User: The target is Protein C10 from Microgastrinae: MASVTTFNADTAKAALNDVLLALNAPENVQKLSEAKESSGNEMMKMMQFIFPIVTQIQMDVIKKYGFSEGREGTIQFAQFIRTLEREDPEIARLHNQVRSYFLPSVASSPSAEASL

The starting antibody Fv is: VH: EVQLVQSGGGLVKPGGSLRLSCAASGITLSKYFMSWVRQAPGKGLEWVSVILIEGITTYADSVKGRFTISRDNSKNTLYLQMNSLRAEDTAVYYCARHRENKTFSLALDYWGQGTLVTVSS VL: DIQMTQSPSSLSASVGDRVTITCRASQSFIDSVNWYQQKPGKAPKLLIYATSKLQSGVPSRFSGSGSETEFTLTISSLHPDDFATYYCQQFNVFFRITFGQGTKVEIK

A model of the two together, with the target as the first chain:
Amino acid sequence: MASVTTFNADTAKAALNDVLLALNAPENVQKLSEAKESSGNEMMKMMQFIFPIVTQIQMDVIKKYGFSEGREGTIQFAQFIRTLEREDPEIARLHNQVRSYFLPSVASSPSAEASL
Amino acid sequence: EVQLVQSGGGLVKPGGSLRLSCAASGITLSKYFMSWVRQAPGKGLEWVSVILIEGITTYADSVKGRFTISRDNSKNTLYLQMNSLRAEDTAVYYCARHRENKTFSLALDYWGQGTLVTVSS
Amino acid sequence: DIQMTQSPSSLSASVGDRVTITCRASQSFIDSVNWYQQKPGKAPKLLIYATSKLQSGVPSRFSGSGSETEFTLTISSLHPDDFATYYCQQFNVFFRITFGQGTKVEIK
Repeated sequence: MASVTTFNADTAKAALNDVLLALNAPENVQKLSEAKESSGNEMMKMMQFIFPIVTQIQMDVIKKYGFSEGREGTIQFAQFIRTLEREDPEIARLHNQVRSYFLPSVASSPSAEASL
Repeated sequence: EVQLVQSGGGLVKPGGSLRLSCAASGITLSKYFMSWVRQAPGKGLEWVSVILIEGITTYADSVKGRFTISRDNSKNTLYLQMNSLRAEDTAVYYCARHRENKTFSLALDYWGQGTLVTVSS
Repeated sequence: DIQMTQSPSSLSASVGDRVTITCRASQSFIDSVNWYQQKPGKAPKLLIYATSKLQSGVPSRFSGSGSETEFTLTISSLHPDDFATYYCQQFNVFFRITFGQGTKVEIK
């Protein structure tokens, strides 16, 4: 049974890895590449085109872990991950990899990204 | 110089309708995300709605289904159509522009002067 | 949606004081906050965007910092012009925007 009441550090790592696996699936890589090209490297268009795609992929994965589809489940997932990552560096590392799909690497400086 | 000039407020009875306008000069509205933000008397700021560059719209739960954000590119004007108005919609309504930048901030750098909407029986 | 809580809700301070306002947000993966100043009867004014970047025309006594879920606005030495209400603001990946409830800075 997949439920948010059983969501812990182990299931968080599994969920984040499943999200990364889905983001790297060939059809999603192609979809994200096309969205990036359509944005023309304009930050507002990148947000407008990329966020819905990455969000939908994440939502499809996390419902297997008991999170509802849509905005509420996505927000709950983020809250659980934020709490767990404070005490688990592996979760923080995996979460940063997922975040990089929302915030494409236009910035070349790690310190600049940290100040965002 | 960027200016956002608002109009269309007033007194309206519960269940009534009102359309707010926000005319822009010095910028092309369709190149920016634009928001409506309201402030009830003596209260804080509450986001109402945003319209994106390609016309996608998002609303606060409290107004979804009753309010419609739109723009007319030929008039460079943003609108908020408010239907089925309630007493809790009483507020000063601001239109505001989201700044363009590479920081993913969506900060609101230019604001209209505000328009009072009063919903009272 | 993002839940944003500012503290304190109000404070009294004297000209020259150092003032710090805190904003806590429930969502971390955007990790960016904007700060606004509002005086009675006026529209809000952007002070800080992207957590720490100073908007053009804003005095350097204003600064912002923070990461993840906790962000601060600091006024290093309060001026008479700084008595106002301050708001933090963030957004989520669904393009929904949330303001903190505000912090009123009053003259002591």

What is the site like?

Reply: It is mostly helical, with a hydrophobic patch (M43, M44, M47, F51, F102), polar Q48, and arginines R71, R82 and R99. Binder residues carry VH or VL, bare ones are the target's, and numbering is sequential along each chain. All structures and effects on binding here are computed, not measured.

User: VH R99 grazes M44, and VH F104 rests on M43, M47 and L103. Tell me what VH R99T plus VH F104Q does to affinity.

Reply: Lowers it sharply in the prediction, leaving no reliable pose. Putting a polar group on that hydrophobic patch may be costly, though either swap could be responsible.

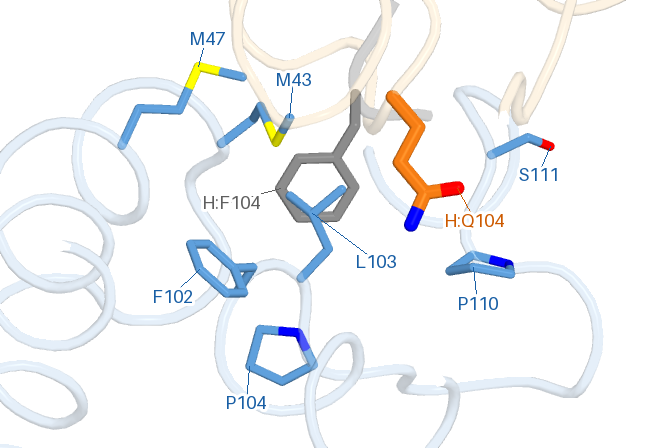
VH F104Q near M43, M47 and L103, with the old side chain gray, the new orange and target residues blue. Here and below, any dashes link polar atoms that lie close in one sampled model; the text goes by what most predictions agree on, which may be fewer bonds.

User: VH I56 brushes Q48; VL F29 contacts H95, R99 and F102. Tell me whether VH I56L with VL F29R affects binding.

Reply: It seems to: predicted binding weakens. VH L56 makes no lasting contact. The pose shifts, and VL R29 pairs with E85 but sits near positive R99, probably a poor trade for hydrophobic packing.

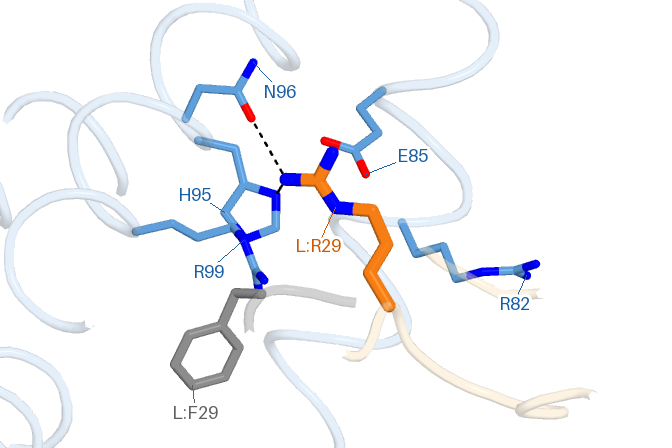
VL F29R near E85 and R99, with the parent overlaid on the new pose.

User: VL F91 touches M47; VL F94 covers T55, M59, R71 and T74. True or false: the VL F91P, VL F94A mutant binds less tightly than the parent.

Reply: True, it is modelled to bind far less tightly, with no dependable pose. Removing two interface rings likely strips away important packing.

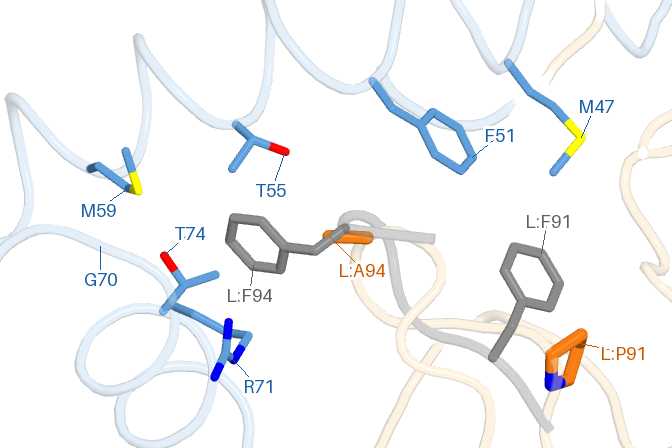
VL F91P and VL F94A near M47 and M59, overlaid on the parent's pose.

User: VH K102 meets M43; VL V93 meets F51 and F102. Are VH K102Y and VL V93H tolerated without loss of affinity?

Reply: No, much predicted affinity is lost, and no clear pose emerges. Histidine may fit valine's space badly, but its effect isn't isolated.

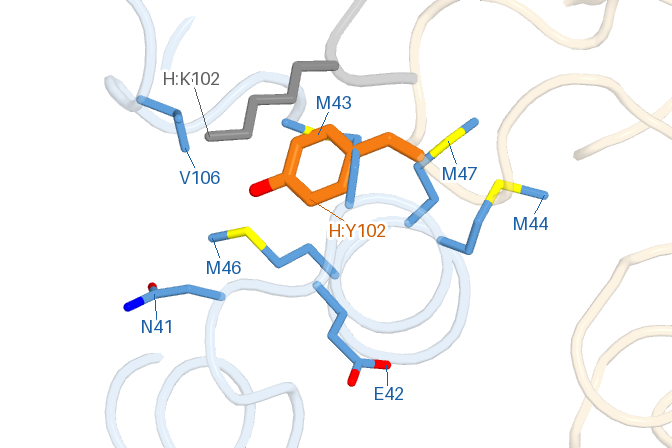
VH K102Y near M43, overlaid on the parent's pose.

User: VL D31 skims R99, and VL V93 sits against F51 and F102. Could VL D31R with VL V93Y weaken the interaction?

Reply: Yes, it is predicted to weaken it greatly. VL R31 reaches L103 and VL Y93 keeps valine's partners, but VL F29 loses R99 and F102, suggesting crowding.

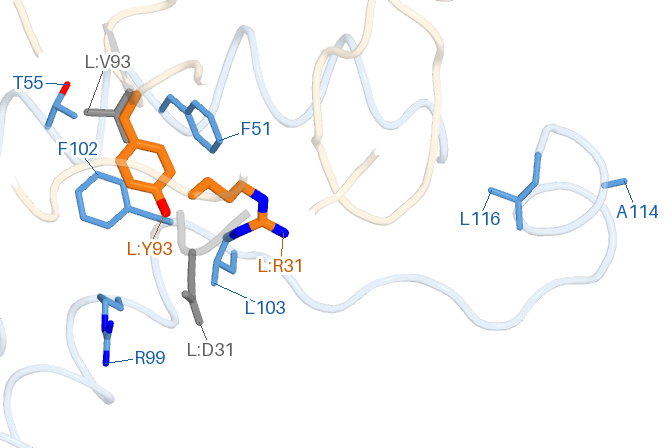
VL D31R and VL V93Y near F51, F102 and L103.

User: VL S28 lightly touches R82 and R99; VL F94 spans T55, M59, R71 and T74. Tell me what VL S28D plus VL F94Q does to affinity.

Reply: Lowers it steeply in the model, with no trustworthy pose. Losing the VL F94 ring is again a plausible cause.

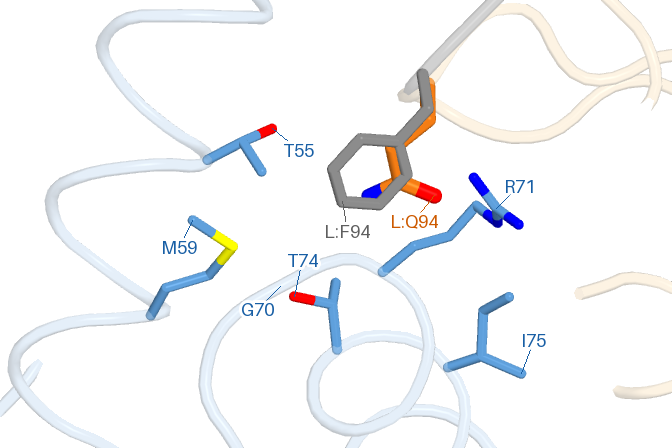
VL F94Q near T55, M59 and T74, overlaid on the parent's pose.

User: VL F29 lies against H95, R99 and F102; VL S52 has no stable contact. Tell me whether VL F29L with VL S52T affects binding.

Reply: It doesn't appear to in the prediction. VL L29 keeps F102 and hydrogen-bonds to R99 through backbone, while VL T52 stays uninvolved. A smaller hydrophobe apparently suffices. The parent stays.

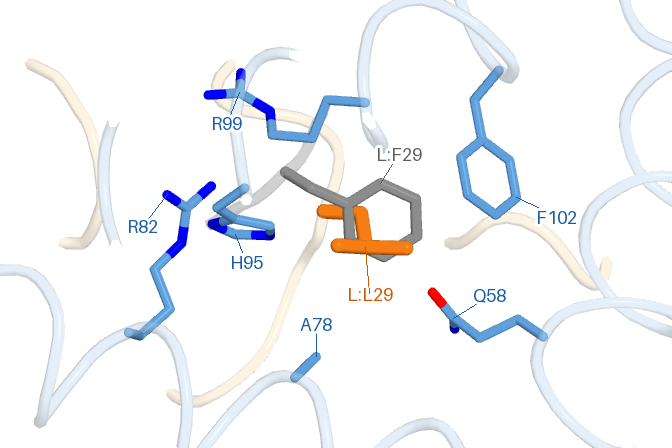
VL F29L near R99 and F102.

User: VH F104 contacts M43, M47 and L103; VL R96 presses against R71. True or false: the VH F104P, VL R96I mutant binds less tightly than the parent.

Reply: False; it is predicted to bind more tightly and becomes the parent. Both new residues keep those contacts, and VL D31 gains a salt bridge to R99. Removing a positive charge beside R71 probably helps.

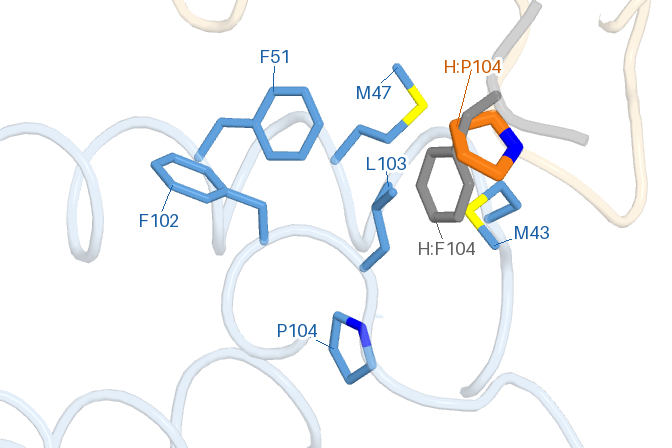
VH F104P near M43, M47 and L103.

User: VL V93 now touches F51, T55 and F102; VL F94 retains T55, M59, R71 and T74. Are VL V93R and VL F94M tolerated without loss of affinity?

Reply: No, computed affinity falls heavily. The pose shifts: VL R93 loses T55, VL M94 loses M59, and VL F29 leaves H95, R99 and F102. Arginine may be too large here.

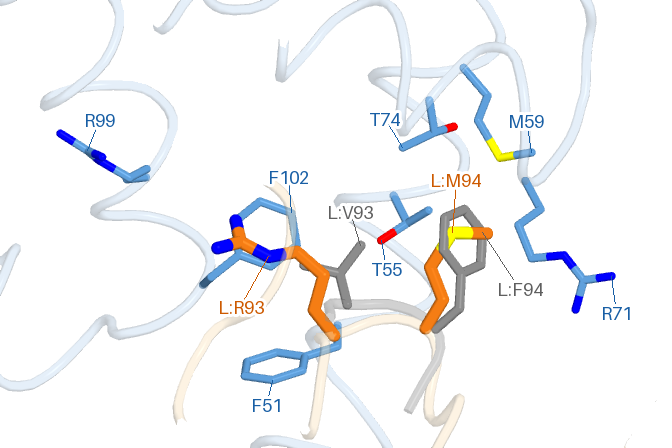
VL V93R and VL F94M near F51, T55 and M59.

User: VH L52 rests on Q48; VL S28 has a backbone hydrogen bond with R82. Could VH L52T with VL S28R weaken the interaction?

Reply: Unlikely; it is expected to stay similar, so the parent stands. VH T52 hydrogen-bonds to Q48 and VL R28 pairs with E85, perhaps offset by repulsion from R99 and lost VL F29 contacts.

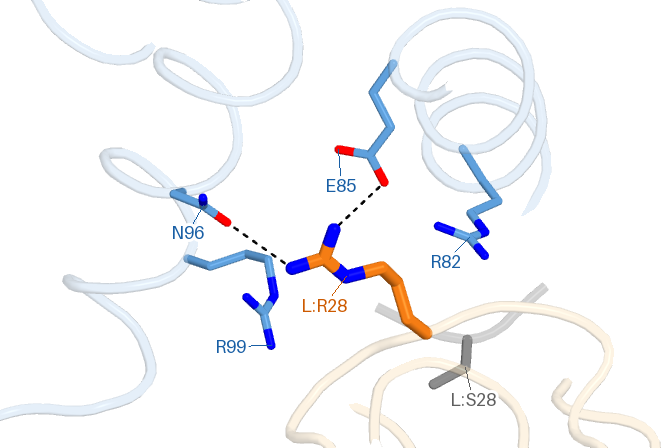
VL S28R near E85, N96 and R99.

User: VH P104 covers M43, M47 and L103; VL V93 meets F51, T55 and F102. Tell me what VH P104V plus VL V93T does to affinity.

Reply: Leaves it about unchanged in the model, and neither is kept. VH V104 holds the same patch, and VL T93 hydrogen-bonds to T55. Similar size probably preserves both fits.

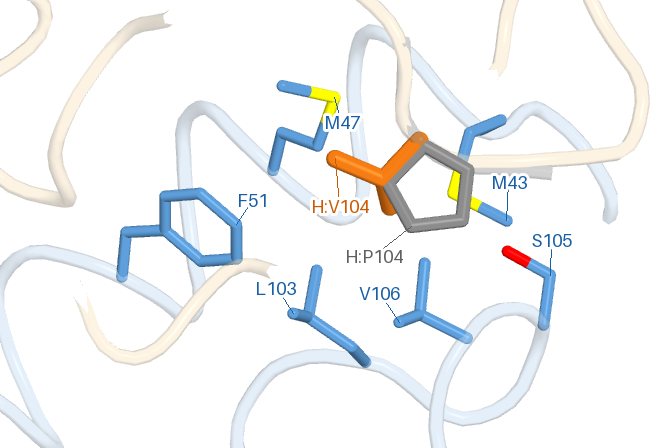
VH P104V near M43, M47 and L103.

User: VH L52 contacts Q48; VH N101 grazes M43. Tell me whether VH L52Y with VH N101Y affects binding.

Reply: It seems to: predicted binding weakens greatly. The tyrosines keep those contacts, but VH F33 loses Q48 and VL F29 loses R99. Crowding near Q48 is possible, though the contacts hardly explain so large a drop.

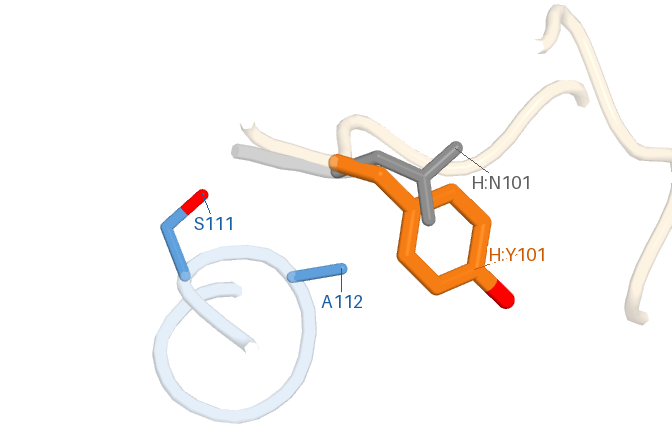
VH N101Y near S111 and A112.

User: VH R99 brushes M44; VL F29 touches A78, H95, R99 and F102. True or false: the VH R99K, VL F29W mutant binds less tightly than the parent.

Reply: False; modelled binding is tighter, and both swaps carry forward. VH K99 still only brushes M44, while VL W29 extends to Q58 and F77. The broader ring may fill this hollow better, but neither swap is tested alone.

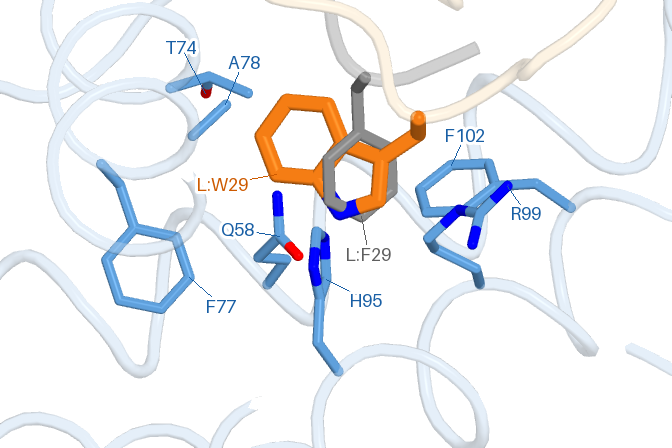
VL F29W near Q58, F77 and F102.

User: VH E54 contacts Q48 and F49; VL N92 skims I75. Are VH E54D and VL N92D tolerated without loss of affinity?

Reply: Yes, and predicted affinity even improves, making this the parent. VH D54 loses F49 but keeps a backbone hydrogen bond with Q48. VL D92 forms a salt bridge to R71 as VH D61 loses its own, possibly a better-placed pairing.

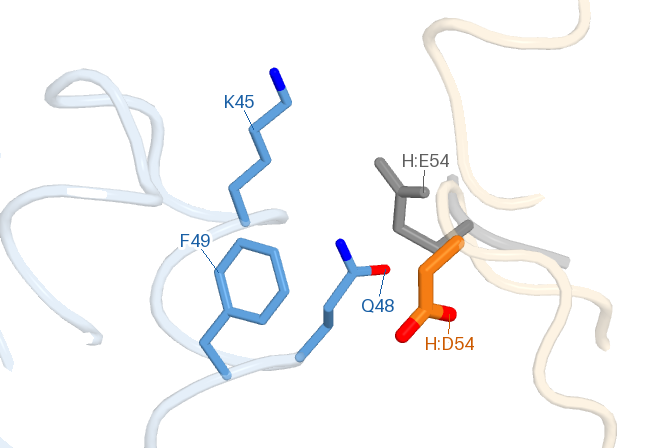
VH E54D near K45, Q48 and F49.

User: VH D54 holds Q48; VH K102 now leans on V106. Could VH D54K with VH K102D weaken the interaction?

Reply: Unlikely; it is computed to stay similar, and the parent remains. VH D102 scarcely reaches the target. VH K54 touches F49 and preserves the backbone bond with Q48, which probably makes its charge secondary.

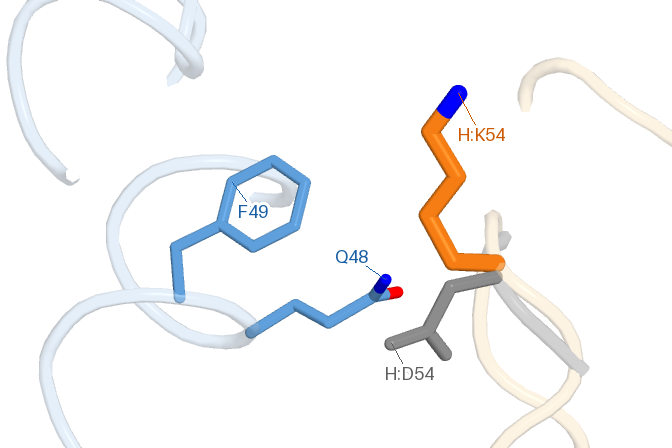
VH D54K near Q48 and F49.

User: VH K102 touches V106; VL W29 nestles among Q58, F77, A78, H95, V98, R99 and F102. Tell me what VH K102D plus VL W29F does to affinity.

Reply: Leaves predicted affinity roughly unchanged, so neither is adopted. VH D102 again makes little contact, while VL F29 meets T74, A78 and F102. Phenylalanine seems adequate, which cautions against crediting tryptophan alone for the earlier gain.

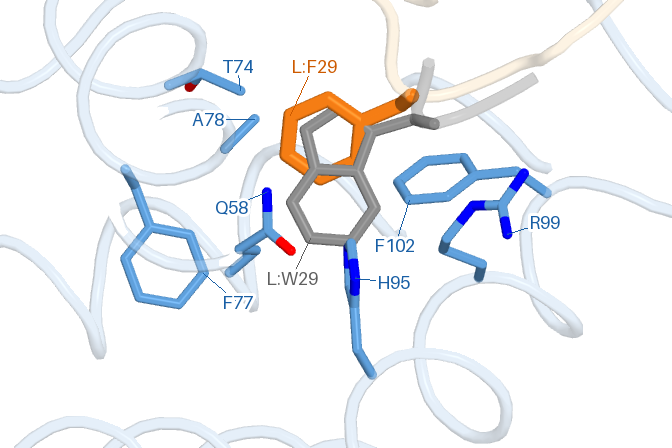
VL W29F near T74, A78 and F102.

User: VH L52 now just brushes Q48; VL S28 keeps its backbone bond with R82. Tell me whether VH L52F with VL S28W affects binding.

Reply: It seems to: modelled binding weakens. VH F52 presses on Q48 and VL W28 on R82 and R99, while VL W29 loses H95, V98 and R99. The neighbouring tryptophans may compete for space.

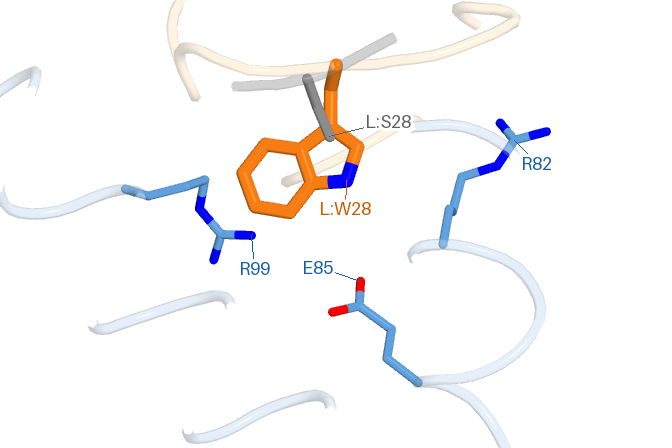
VL S28W near R82, E85 and R99.

User: Which design is best overall, and what does this target want?

Reply: The best carries VH E54D, VH R99K, VH F104P, VL F29W, VL N92D and VL R96I, and is predicted to bind far better than the start: VH: EVQLVQSGGGLVKPGGSLRLSCAASGITLSKYFMSWVRQAPGKGLEWVSVILIDGITTYADSVKGRFTISRDNSKNTLYLQMNSLRAEDTAVYYCARHKENKTPSLALDYWGQGTLVTVSS VL: DIQMTQSPSSLSASVGDRVTITCRASQSWIDSVNWYQQKPGKAPKLLIYATSKLQSGVPSRFSGSGSETEFTLTISSLHPDDFATYYCQQFDVFFIITFGQGTKVEIK

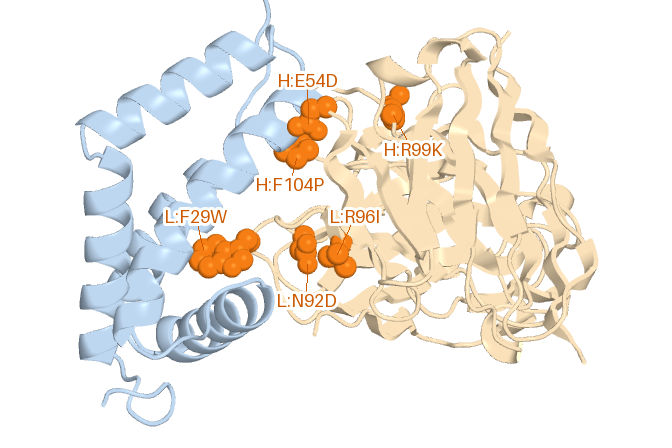
The final complex, with the target pale blue, the binder pale orange and changed side chains as orange spheres.

The predictions favor a hydrophobic core, with VL F91 and VL F95 on M47 and VL F94 across T55, M59 and T74. They favor tryptophan, phenylalanine or leucine at VL 29 against F102, compact valine or threonine at VL 93 against F51, and a nonpolar residue at VH 104 on M43 and M47. Around R71, they prefer acidic VL 92 and uncharged VL 96, while Q48 is held largely through backbone hydrogen bonds with VH 53 and VH 54.

They disfavor replacing VL F94, enlarging VL 93, arginine at VL 29 and aromatics at VH 52. Because every mutant pairs two swaps, these single-position preferences remain inferences.